The target is a FecR family protein from Alcaligenes, possibly a single domain of it.

Target sequence: MSAASGPSASAQHQPPKSQLDELLNQHQSTLQEQFPLPDLEQLAQQASERKRKRERRRAGSCLLILVMAASGLWYWNPAWRHETISSMAHAQQRVTLADGSIATLDRDTHLSTTWRLRSRDIRLEQGRAYFDVSHSAWRPFHVQAGSVQVRVLGTRFAVERKLNTVAIIVEQGRVQVRDQSHHPDVSHILHADEQLKIDAAGVGPIEAAQASTLLAWQRGQLLINDQPLEQALSQLQAYLPQTLRVSDPALAQRRVSAVFQLAALDQLPTLLPQVWSVQLEPQADGSLLVLPAKK

Starting binder sequence: WMKEAIKILIKEIEAALKPLNEEIKNTKNKDKRDRLQDVADALEKIKKGLEKLDKKDEESDEMAEKFEKLLPMIIETGMKGIEILAAD

Computed backbone of the complex, before any changes:
């Protein structure tokens, strides 16, 4: 590396030879550099290296900004849509969610949805809901019911939240369940026809269950199988605004079976006499009294 | 906000491609130049994917899913480019 010629430490900036003829050749096509100064080439090289380093640093800086922006957005996982869905006290509601999943809310059910960049979040506030979840390998579907978190990628399952308990029933696929209040680091995997109940005492055992029977309600069916009439009427009561009462103890203990379509319960005064041999007597307070059939 | 974030990322990719292409042009090592070109090509492909999402008028779950998949690609491609540039 030679110093710049002449002026500074470049006091050696001397044109190698400085003849008058060389000076006369400056601008014209016949004016040529009689000899290039080593300092001049060195300066041009240093300027080129600085420009290349500056461009490399600029490229690196731009890529870093891009990576930081993308990473921030990825980890922030912002919500882009929030909805609240509620069913009426005695009626079911079927809703197609933003991701194409189908949620069937049983009576008196309240949930909210938060659609995020990397996840699909449901909060079940009250009641029970059945989910037919659209499959997504990248954006898990979460259902939060109290302290219980349910995670799926594409499954058919139901979650029921009562005051002190949460129950999960799987119809098809796999479901991961975690109770964040008791053992937050432990997850439980449920498969088709399995159920799990979580209460104040903790996570219960995974049990075999016929999902087709337990989830008949999501198909609009109420299954009564060899139960006391009193118990069967209590189940029907959930889907009716009228109170159903039975005063005769022998009738209350009669064992009955039937399959009701929930959409047809407005026909109950016609249906019950036919299937259970009873009569329904309207009362002044709006309730229906269930009496034995006349002989 | 998804559409605004998509537009910002498109601008940032364009801003990064300019000096990256200049570095590719000035790189003499064939292996390094080819690796940097792969990064530039990947960024251009990602930009086209983002532009496709930006054409949609409303935000949807489909847009969110595709955008979510593109972000790790941006991060991985950008980190690879930074690594190659820092190798000197």
């Amino acid at each position: 590396m030679s110093a710049a010629s002449g002026p500074s430490a470049s006091a050696q900036h001397q044109p190698p030879k400085s003849q008058l003829d060389e000076l006369l050749n400056q601008h014209q096509s016949t004016l040529q550099e009689q000899f290039p100064l080593p300092d001049l080439e060195q300066l041009a090289q240093q300027a080129s290296e600085r420009k290349r380093k500056r461009e490399r640093r600029r490229a690196g800086s731009c890529l870093l900004i891009l990576v930081m922006a993308a990473s921030g957005l990825w980890y922030w996982n912002p919500a882009w849509r929030h909805e609240t869905i509620s069913s009426m006290a005695h009626a079911q509601q079927r809703v197609t969610l933003a991701d194409g999943s189908i949620a069937t809310l049983d009576r008196d059910t309240h949930l909210s949805t938060t659609w995020r960049l990397r996840s699909r979040d449901i909060r079940l506030e009250q009641g029970r809901a059945y989910f037919d979840v659209s499959h997504s390998a990248w954006r898990p579907f979460h259902v939060q019911a109290g302290s219980v978190q349910v995670r799926v990628l594409g499954t058919r399952f139901a979650v029921e939240r009562k005051l002190n308990t949460v129950a999960i029933i799987v119809e098809q696929g796999r479901v991961q369940v975690r109770d964040q209040s008791h053992h937050p680091d432990v997850s439980h995997i449920l498969h088709a026809d399995e159920q799990l109940k979580i209460d104040a005492a903790g996570v219960g055992p995974i049990e075999a269950a016929q999902a087709s029977t337990l989830l008949a309600w999501q198909r609009g069916q109420l299954l009564i199988n060899d139960q006391p009439l009193e118990q069967a009427l209590s189940q029907l009561q959930a889907y009716l605004p009228q109170t159903l009462r039975v005063s005769d103890p022998a009738l209350a203990q009669r064992r009955v079976s039937a399959v009701f379509q929930l959409a047809a319960l407005d026909q109950l005064p016609t249906l019950l006499p036919q299937v259970w041999s009873v009569q329904l007597e309207p009362q002044a307070d709006g309730s229906l009294l269930v009496l034995p059939a006349k002989k | 906000w998804m559409k605004e974030a998509i537009k910002i990322l498109i601008k940032e990719i364009e801003a990064a491609l300019k000096p990256l292409n200049e570095e590719i042009k000035n790189t003499k090592n064939k292996d390094k130049r080819d690796r940097l070109q792969d990064v530039a090509d990947a960024l251009e492909k990602i930009k086209k994917g983002l532009e496709k999402l930006d054409k949609k008028d409303e935000e949807s779950d489909e847009m969110a899913e595709k955008f979510e998949k593109l972000l790790p690609m941006i991060i991985e491609t950008g980190m690879k480019g930074i690594e190659i540039l820092a190798a000197d």

All structures and outcomes described here are model predictions, not experimental measurements.

As a result of swapping the binder's glutamate 68 to valine, predicted affinity increases. Glu68, in the third helix, lies against the target's Trp74, Leu117 and Arg118. Valine keeps these neighbors and adds Trp138 and Arg139. Nearby, the binder's Pro72 meets Trp138, and its Glu65 gains a hydrogen bond to target Ser136 and a salt bridge to Arg139. A compact nonpolar side chain probably suits these tryptophans and leucine better than a carboxylate, which is costly to strip of water. This variant becomes the baseline.

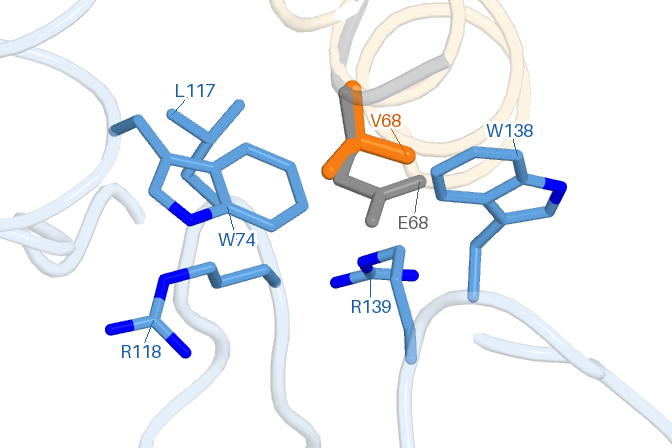
Glutamate 68 to valine, with the old side chain gray, the new one orange, and target Trp74, Leu117, Arg118, Trp138 and Arg139 blue. The close-ups each come from a single predicted structure, whose polar contacts are dashed; the description keeps to bonds found in a majority of the models.

Should the binder's isoleucine 82 be changed to proline, recognition of the target is predicted to continue unaltered. Both residues touch the target's Leu63 and Leu64. Proline usually disrupts a helix, but this one sits near the end of the chain, where distortion may cost little. The baseline stays.

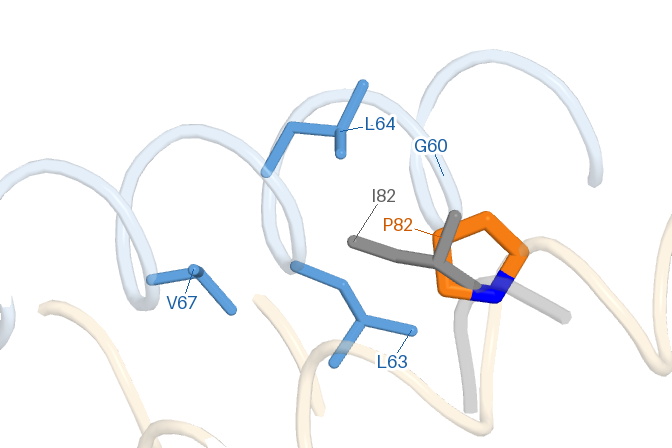
Isoleucine 82 to proline, near target Leu63 and Leu64.

The variant taking the binder's asparagine 26 to arginine brings no predicted gain or loss. Arginine keeps this first-helix position's contact with target Arg52 but puts a positive charge near target Lys51. Any repulsion seems mild, perhaps because long side chains can turn toward water. The swap is left behind.

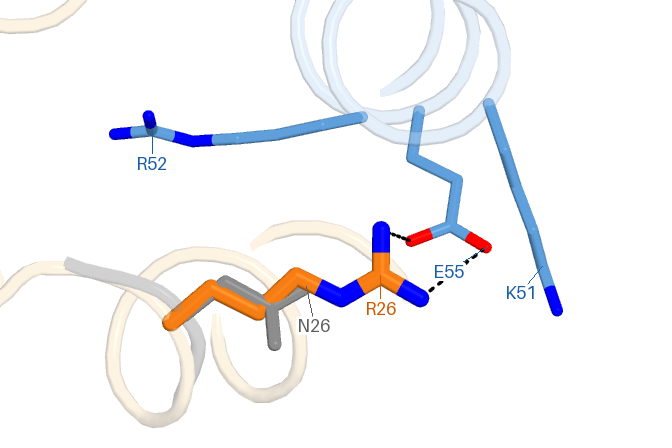
Asparagine 26 to arginine, beside target Lys51, Arg52 and Glu55.

If the binder's glutamate 22 goes to lysine, lysine 55 to alanine and leucine 71 to isoleucine, the baseline is matched in predicted binding. Lys22 rests against target Glu55, which Glu22 only grazes, while binder position 55 has no lasting contact either way. Ile71 keeps leucine's target neighbors, Ala70, Leu73, Trp74 and Leu117, as might be expected of a similarly sized hydrophobic residue. None of these swaps is kept.

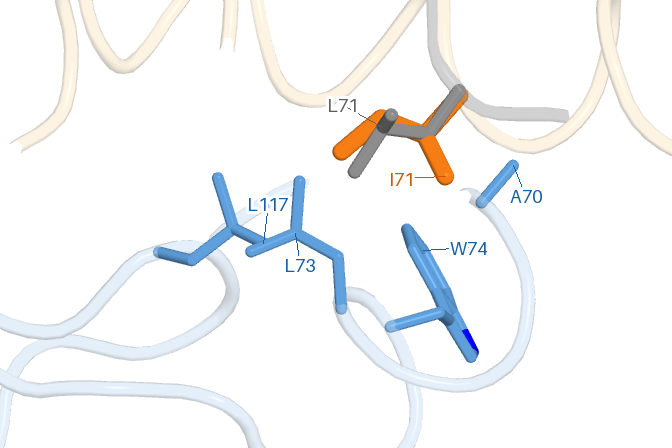
Leucine 71 to isoleucine, among target Ala70, Leu73, Trp74 and Leu117.

Swapping the binder's glutamate 12 to leucine, serine 60 to threonine and valine 68 to asparagine leaves it a weaker predicted binder. Leu12 makes firmer contact with target Ile65 and Leu66, and position 60 remains at the fringe of target Trp80. Asn68 trades valine's packing against target Trp138 for a hydrogen bond to its backbone, and the binder's Pro72 loses that tryptophan too. A polar residue at 68 is a plausible cause, though the three swaps cannot be separated. The baseline keeps Val68.

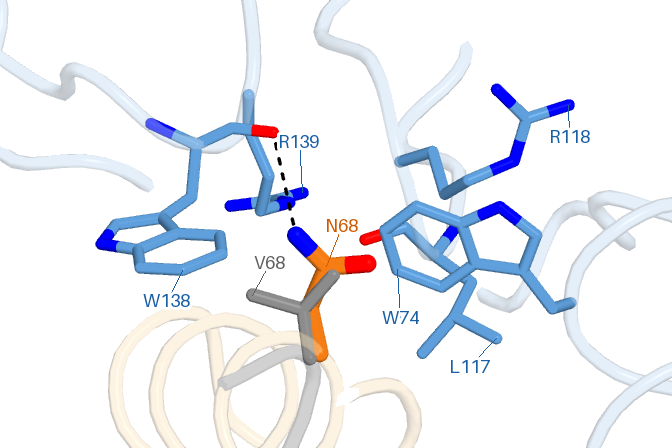
Valine 68 to asparagine, with target Trp74, Leu117, Arg118, Trp138 and Arg139.

With the binder's glutamate 12 changed to aspartate, leucine 20 to isoleucine and glutamate 23 to alanine, predicted affinity holds steady. Asp12 and Ile20 settle against target Leu66 and Leu63, respectively. Ala23 gives up salt bridges to target Arg52 and Arg56, but the binder's Lys32 also stops crowding those positive charges. Gains and losses may cancel, or the bridges may be worth little. The baseline is unchanged.

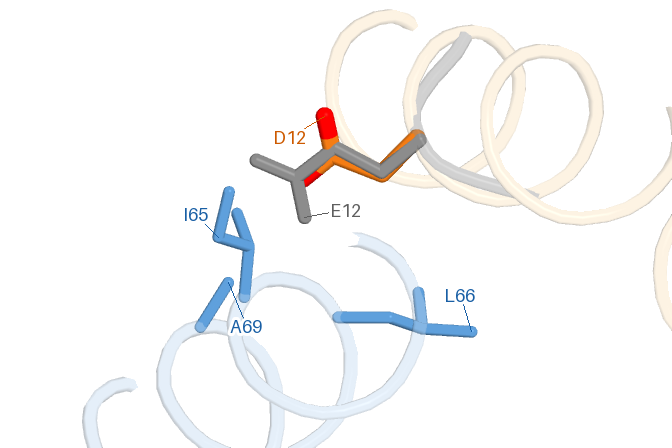
Glutamate 12 to aspartate, near target Ile65, Leu66 and Ala69.

As a result of swapping the binder's methionine 2 to glutamine, glutamate 65 to leucine and leucine 71 to glutamate, predicted affinity decreases. Gln2 still touches target Trp80. Leu65 cannot form the hydrogen bond to target Ser136 or the salt bridge to Arg139. Glu71 loses target Leu117 and places a charge among Ala70, Leu73 and Trp74. Either of these last two swaps could be costly, and new contacts from the binder's Ala5, Leu9 and Glu12 do not rescue the variant. It is dropped.

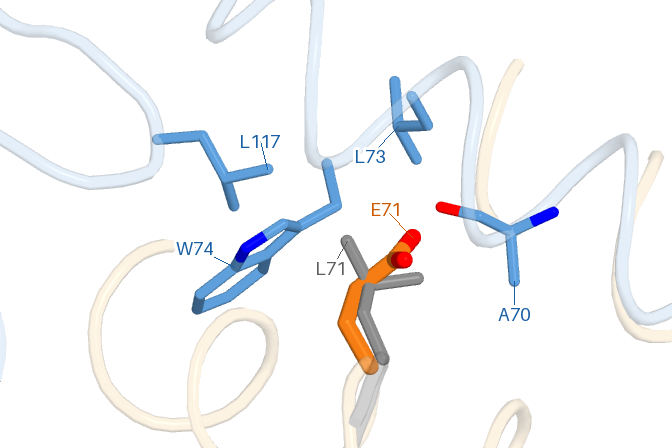
Leucine 71 to glutamate, among target Ala70, Leu73, Trp74 and Leu117.

Should the binder's tryptophan 1 go to tyrosine, alanine 42 to aspartate and phenylalanine 67 to leucine, recognition is predicted to improve. Trp1 touches target Leu73, Pro78, Ala79 and Trp80 and hydrogen-bonds to the Ala79 backbone, whereas Tyr1 lies against Trp76 instead. Leu67 keeps target Leu117 but releases Leu73, the binder's Leu71 loses Leu117, and position 42 stays off the interface. The binder's Ala5, Leu9 and Glu12 now meet target Leu73, Ala70 and Leu66, respectively.

Smaller side chains may let the first helix settle against the target. However, those same new contacts appear in the previous variant, so they cannot explain the result alone, and no single swap can take the credit. All three enter the baseline.

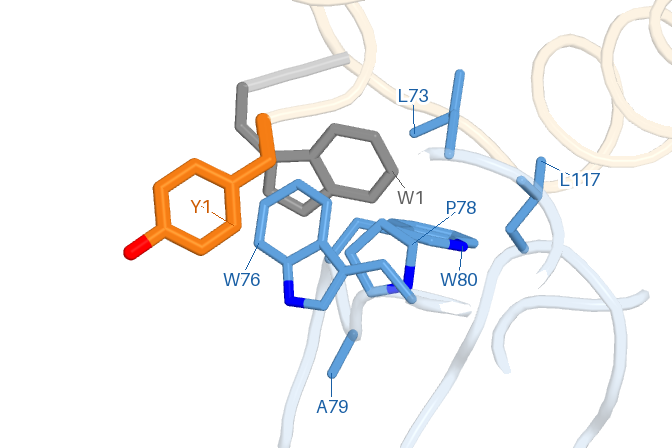
Tryptophan 1 to tyrosine, with target Leu73, Trp76, Pro78, Ala79 and Trp80.

The variant taking the binder's lysine 69 to glutamine is predicted to bind no better and no worse. Both side chains lie against target Trp138, suggesting that this third-helix contact does not need a positive charge. Lys69 stays.

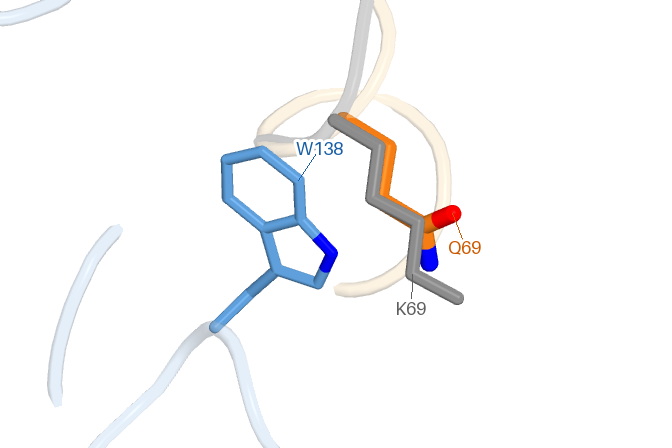
Lysine 69 to glutamine, beside target Trp138.

If the binder's isoleucine 13 goes to threonine, the result is expected to bind as well as the baseline. The smaller, more polar threonine only brushes target Leu66, while the binder's Glu12 picks up target Ile65. This first-helix position seems able to spare some hydrophobic contact. The swap is not adopted.

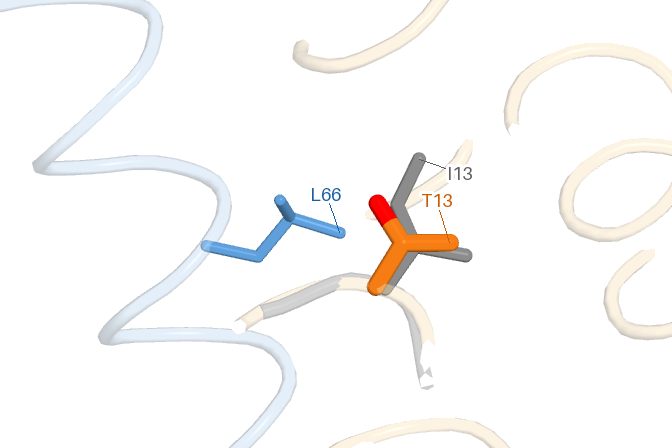
Isoleucine 13 to threonine, beside target Leu66.

Swapping the binder's methionine 2 to valine, alanine 15 to valine and aspartate 61 to tyrosine weakens predicted binding. Val2 retains target Trp80, and position 15 still only skims target Cys62. Tyr61 keeps target Trp80 and Asp99 and reaches Arg120, but replaces the salt bridge to Arg139 with a hydrogen bond. The binder's Ala64 also loses Arg139, and its Glu12 loses Leu66. Lost charge pairing or added bulk at 61 may be responsible, though neither is tested alone. The baseline stands.

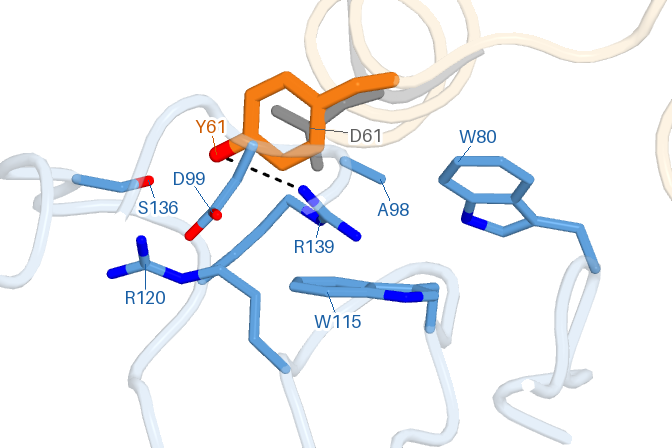
Aspartate 61 to tyrosine, with target Trp80, Asp99, Arg120 and Arg139.

With the binder's glutamate 22 changed to lysine, serine 60 to threonine and leucine 71 to isoleucine, computed affinity stays level. Lys22 makes no lasting contact this time, and Thr60 stays marginal to target Trp80. Ile71 keeps target Ala70, Leu73 and Trp74 and regains Leu117. The binder's Asn26 exchanges target Arg52 for a hydrogen bond to Glu55. Position 71 again appears to accept either hydrophobic isomer, and nothing is carried forward.

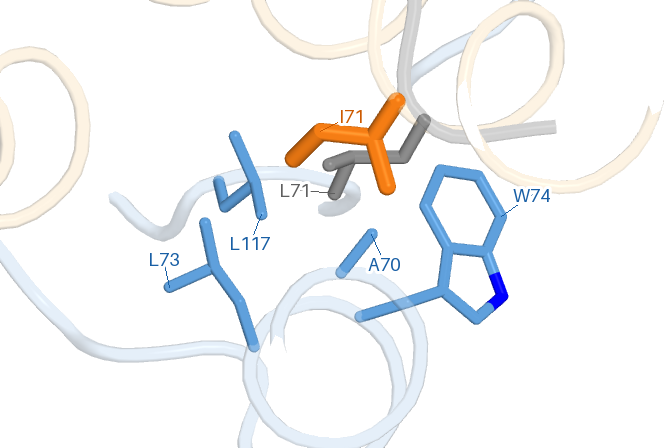
Leucine 71 to isoleucine, with target Ala70, Leu73, Trp74 and Leu117.

After swapping the binder's glutamate 59 to leucine, alanine 64 to valine and lysine 69 to arginine, predicted affinity holds. Positions 59 and 69 keep target Trp80 and Trp138, respectively. Val64 adds target Leu117 to alanine's contacts with Trp80 and Arg139, and the binder's Met2 and Leu71 reach Leu117 too. The contacts do not explain why this extra packing brings no gain. The baseline remains.

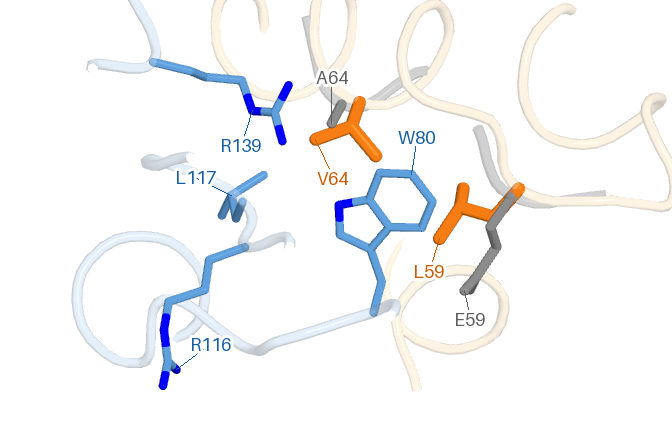
Alanine 64 to valine and glutamate 59 to leucine, near target Trp80, Leu117 and Arg139.

Should the binder's proline 19 go to valine, glutamate 59 to proline and aspartate 88 to serine, recognition is expected to stay much the same. Val19 adds target Cys62 to Arg58 and Ala59, and Pro59, in a loop, still touches target Trp80. Ser88 forfeits the salt bridge to target Arg56, which may matter little at a mobile chain end. These swaps are set aside.

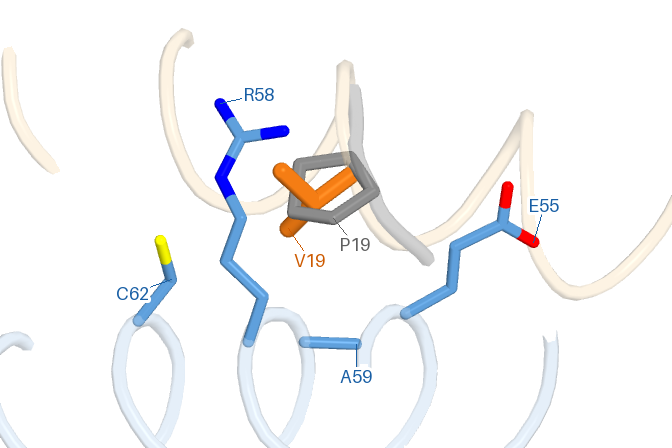
Proline 19 to valine, near target Arg58, Ala59 and Cys62.

The variant taking the binder's alanine 5 to aspartate, leucine 9 to isoleucine and glutamate 59 to glutamine shows no predicted gain or loss. Asp5 still meets target Leu73, Ile9 shifts from target Ala70 to Ala69, and Gln59 loosens from target Trp80. Tolerance of a charge at 5 suggests that this spot remains partly exposed to water. The baseline carries on.

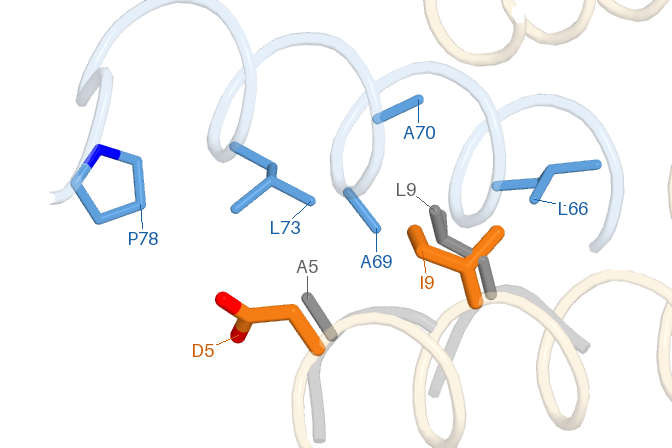
Leucine 9 to isoleucine and alanine 5 to aspartate, near target Ala69, Ala70 and Leu73.

If the binder's alanine 15 goes to leucine, leucine 71 to glutamine and leucine 85 to lysine, the baseline is predicted to be the better binder. Leu15 remains peripheral to target Cys62. Gln71 hydrogen-bonds to the backbone of target Ala70 but brings a polar group against Leu73 and Trp74. Lys85 keeps leucine's contacts with target Arg56 and Ala59, adds Gly60 and bonds to the Arg56 backbone, yet sets its positive charge beside that arginine's. The new hydrogen bonds may not repay the polar burial or repulsion, though the blame cannot be divided. The variant is dropped.

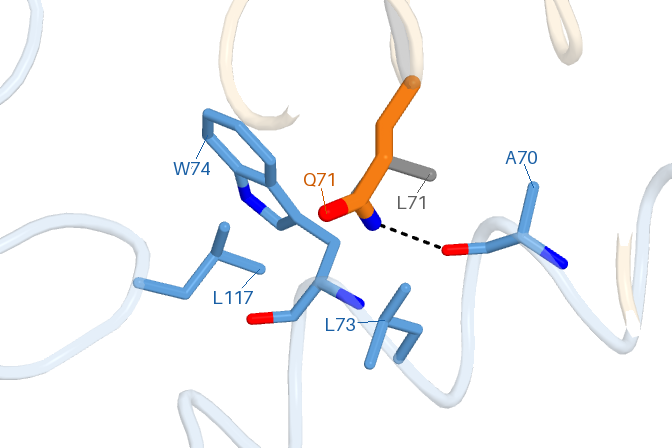
Leucine 71 to glutamine, among target Ala70, Leu73, Trp74 and Leu117.

The best design overall combines glutamate 68 to valine with tryptophan 1 to tyrosine, alanine 42 to aspartate and phenylalanine 67 to leucine. It is predicted to bind far better than the starting design, with a confidently modelled interface.

Final binder sequence: YMKEAIKILIKEIEAALKPLNEEIKNTKNKDKRDRLQDVADDLEKIKKGLEKLDKKDEESDEMAEKLVKLLPMIIETGMKGIEILAAD

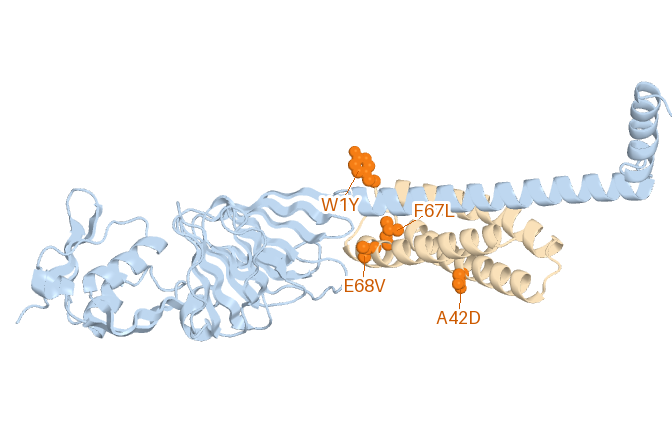
The whole final complex, with the target pale blue, the binder pale orange, and side chains that differ from the start as orange spheres.

The predictions favor a binder whose third helix presents nonpolar side chains to the target's hydrophobic surface. The clearest evidence is for compact Val68 among target Trp74, Leu117 and Trp138. Position 71 takes leucine or isoleucine against target Ala70, Leu73 and Trp74. The binder's Pro72, Ile74, Ile75 and Met79 extend this surface, though they are never varied. Tyr1 and Leu67 are favored as part of a set with Asp42. Around target Arg139, the predictions favor keeping the binder's acidic Asp61 and Glu65, while binder positions 13, 26, 59, 69 and 82 tolerate the swaps tried.

The changes to avoid, each seen only alongside other swaps, are polar residues at binder positions 68 and 71, loss of the acids at 61 and 65, and a positive charge at 85 beside target Arg56. Throughout, the predictions seem to favor matching each side chain to its surroundings over simply adding contacts or hydrogen bonds.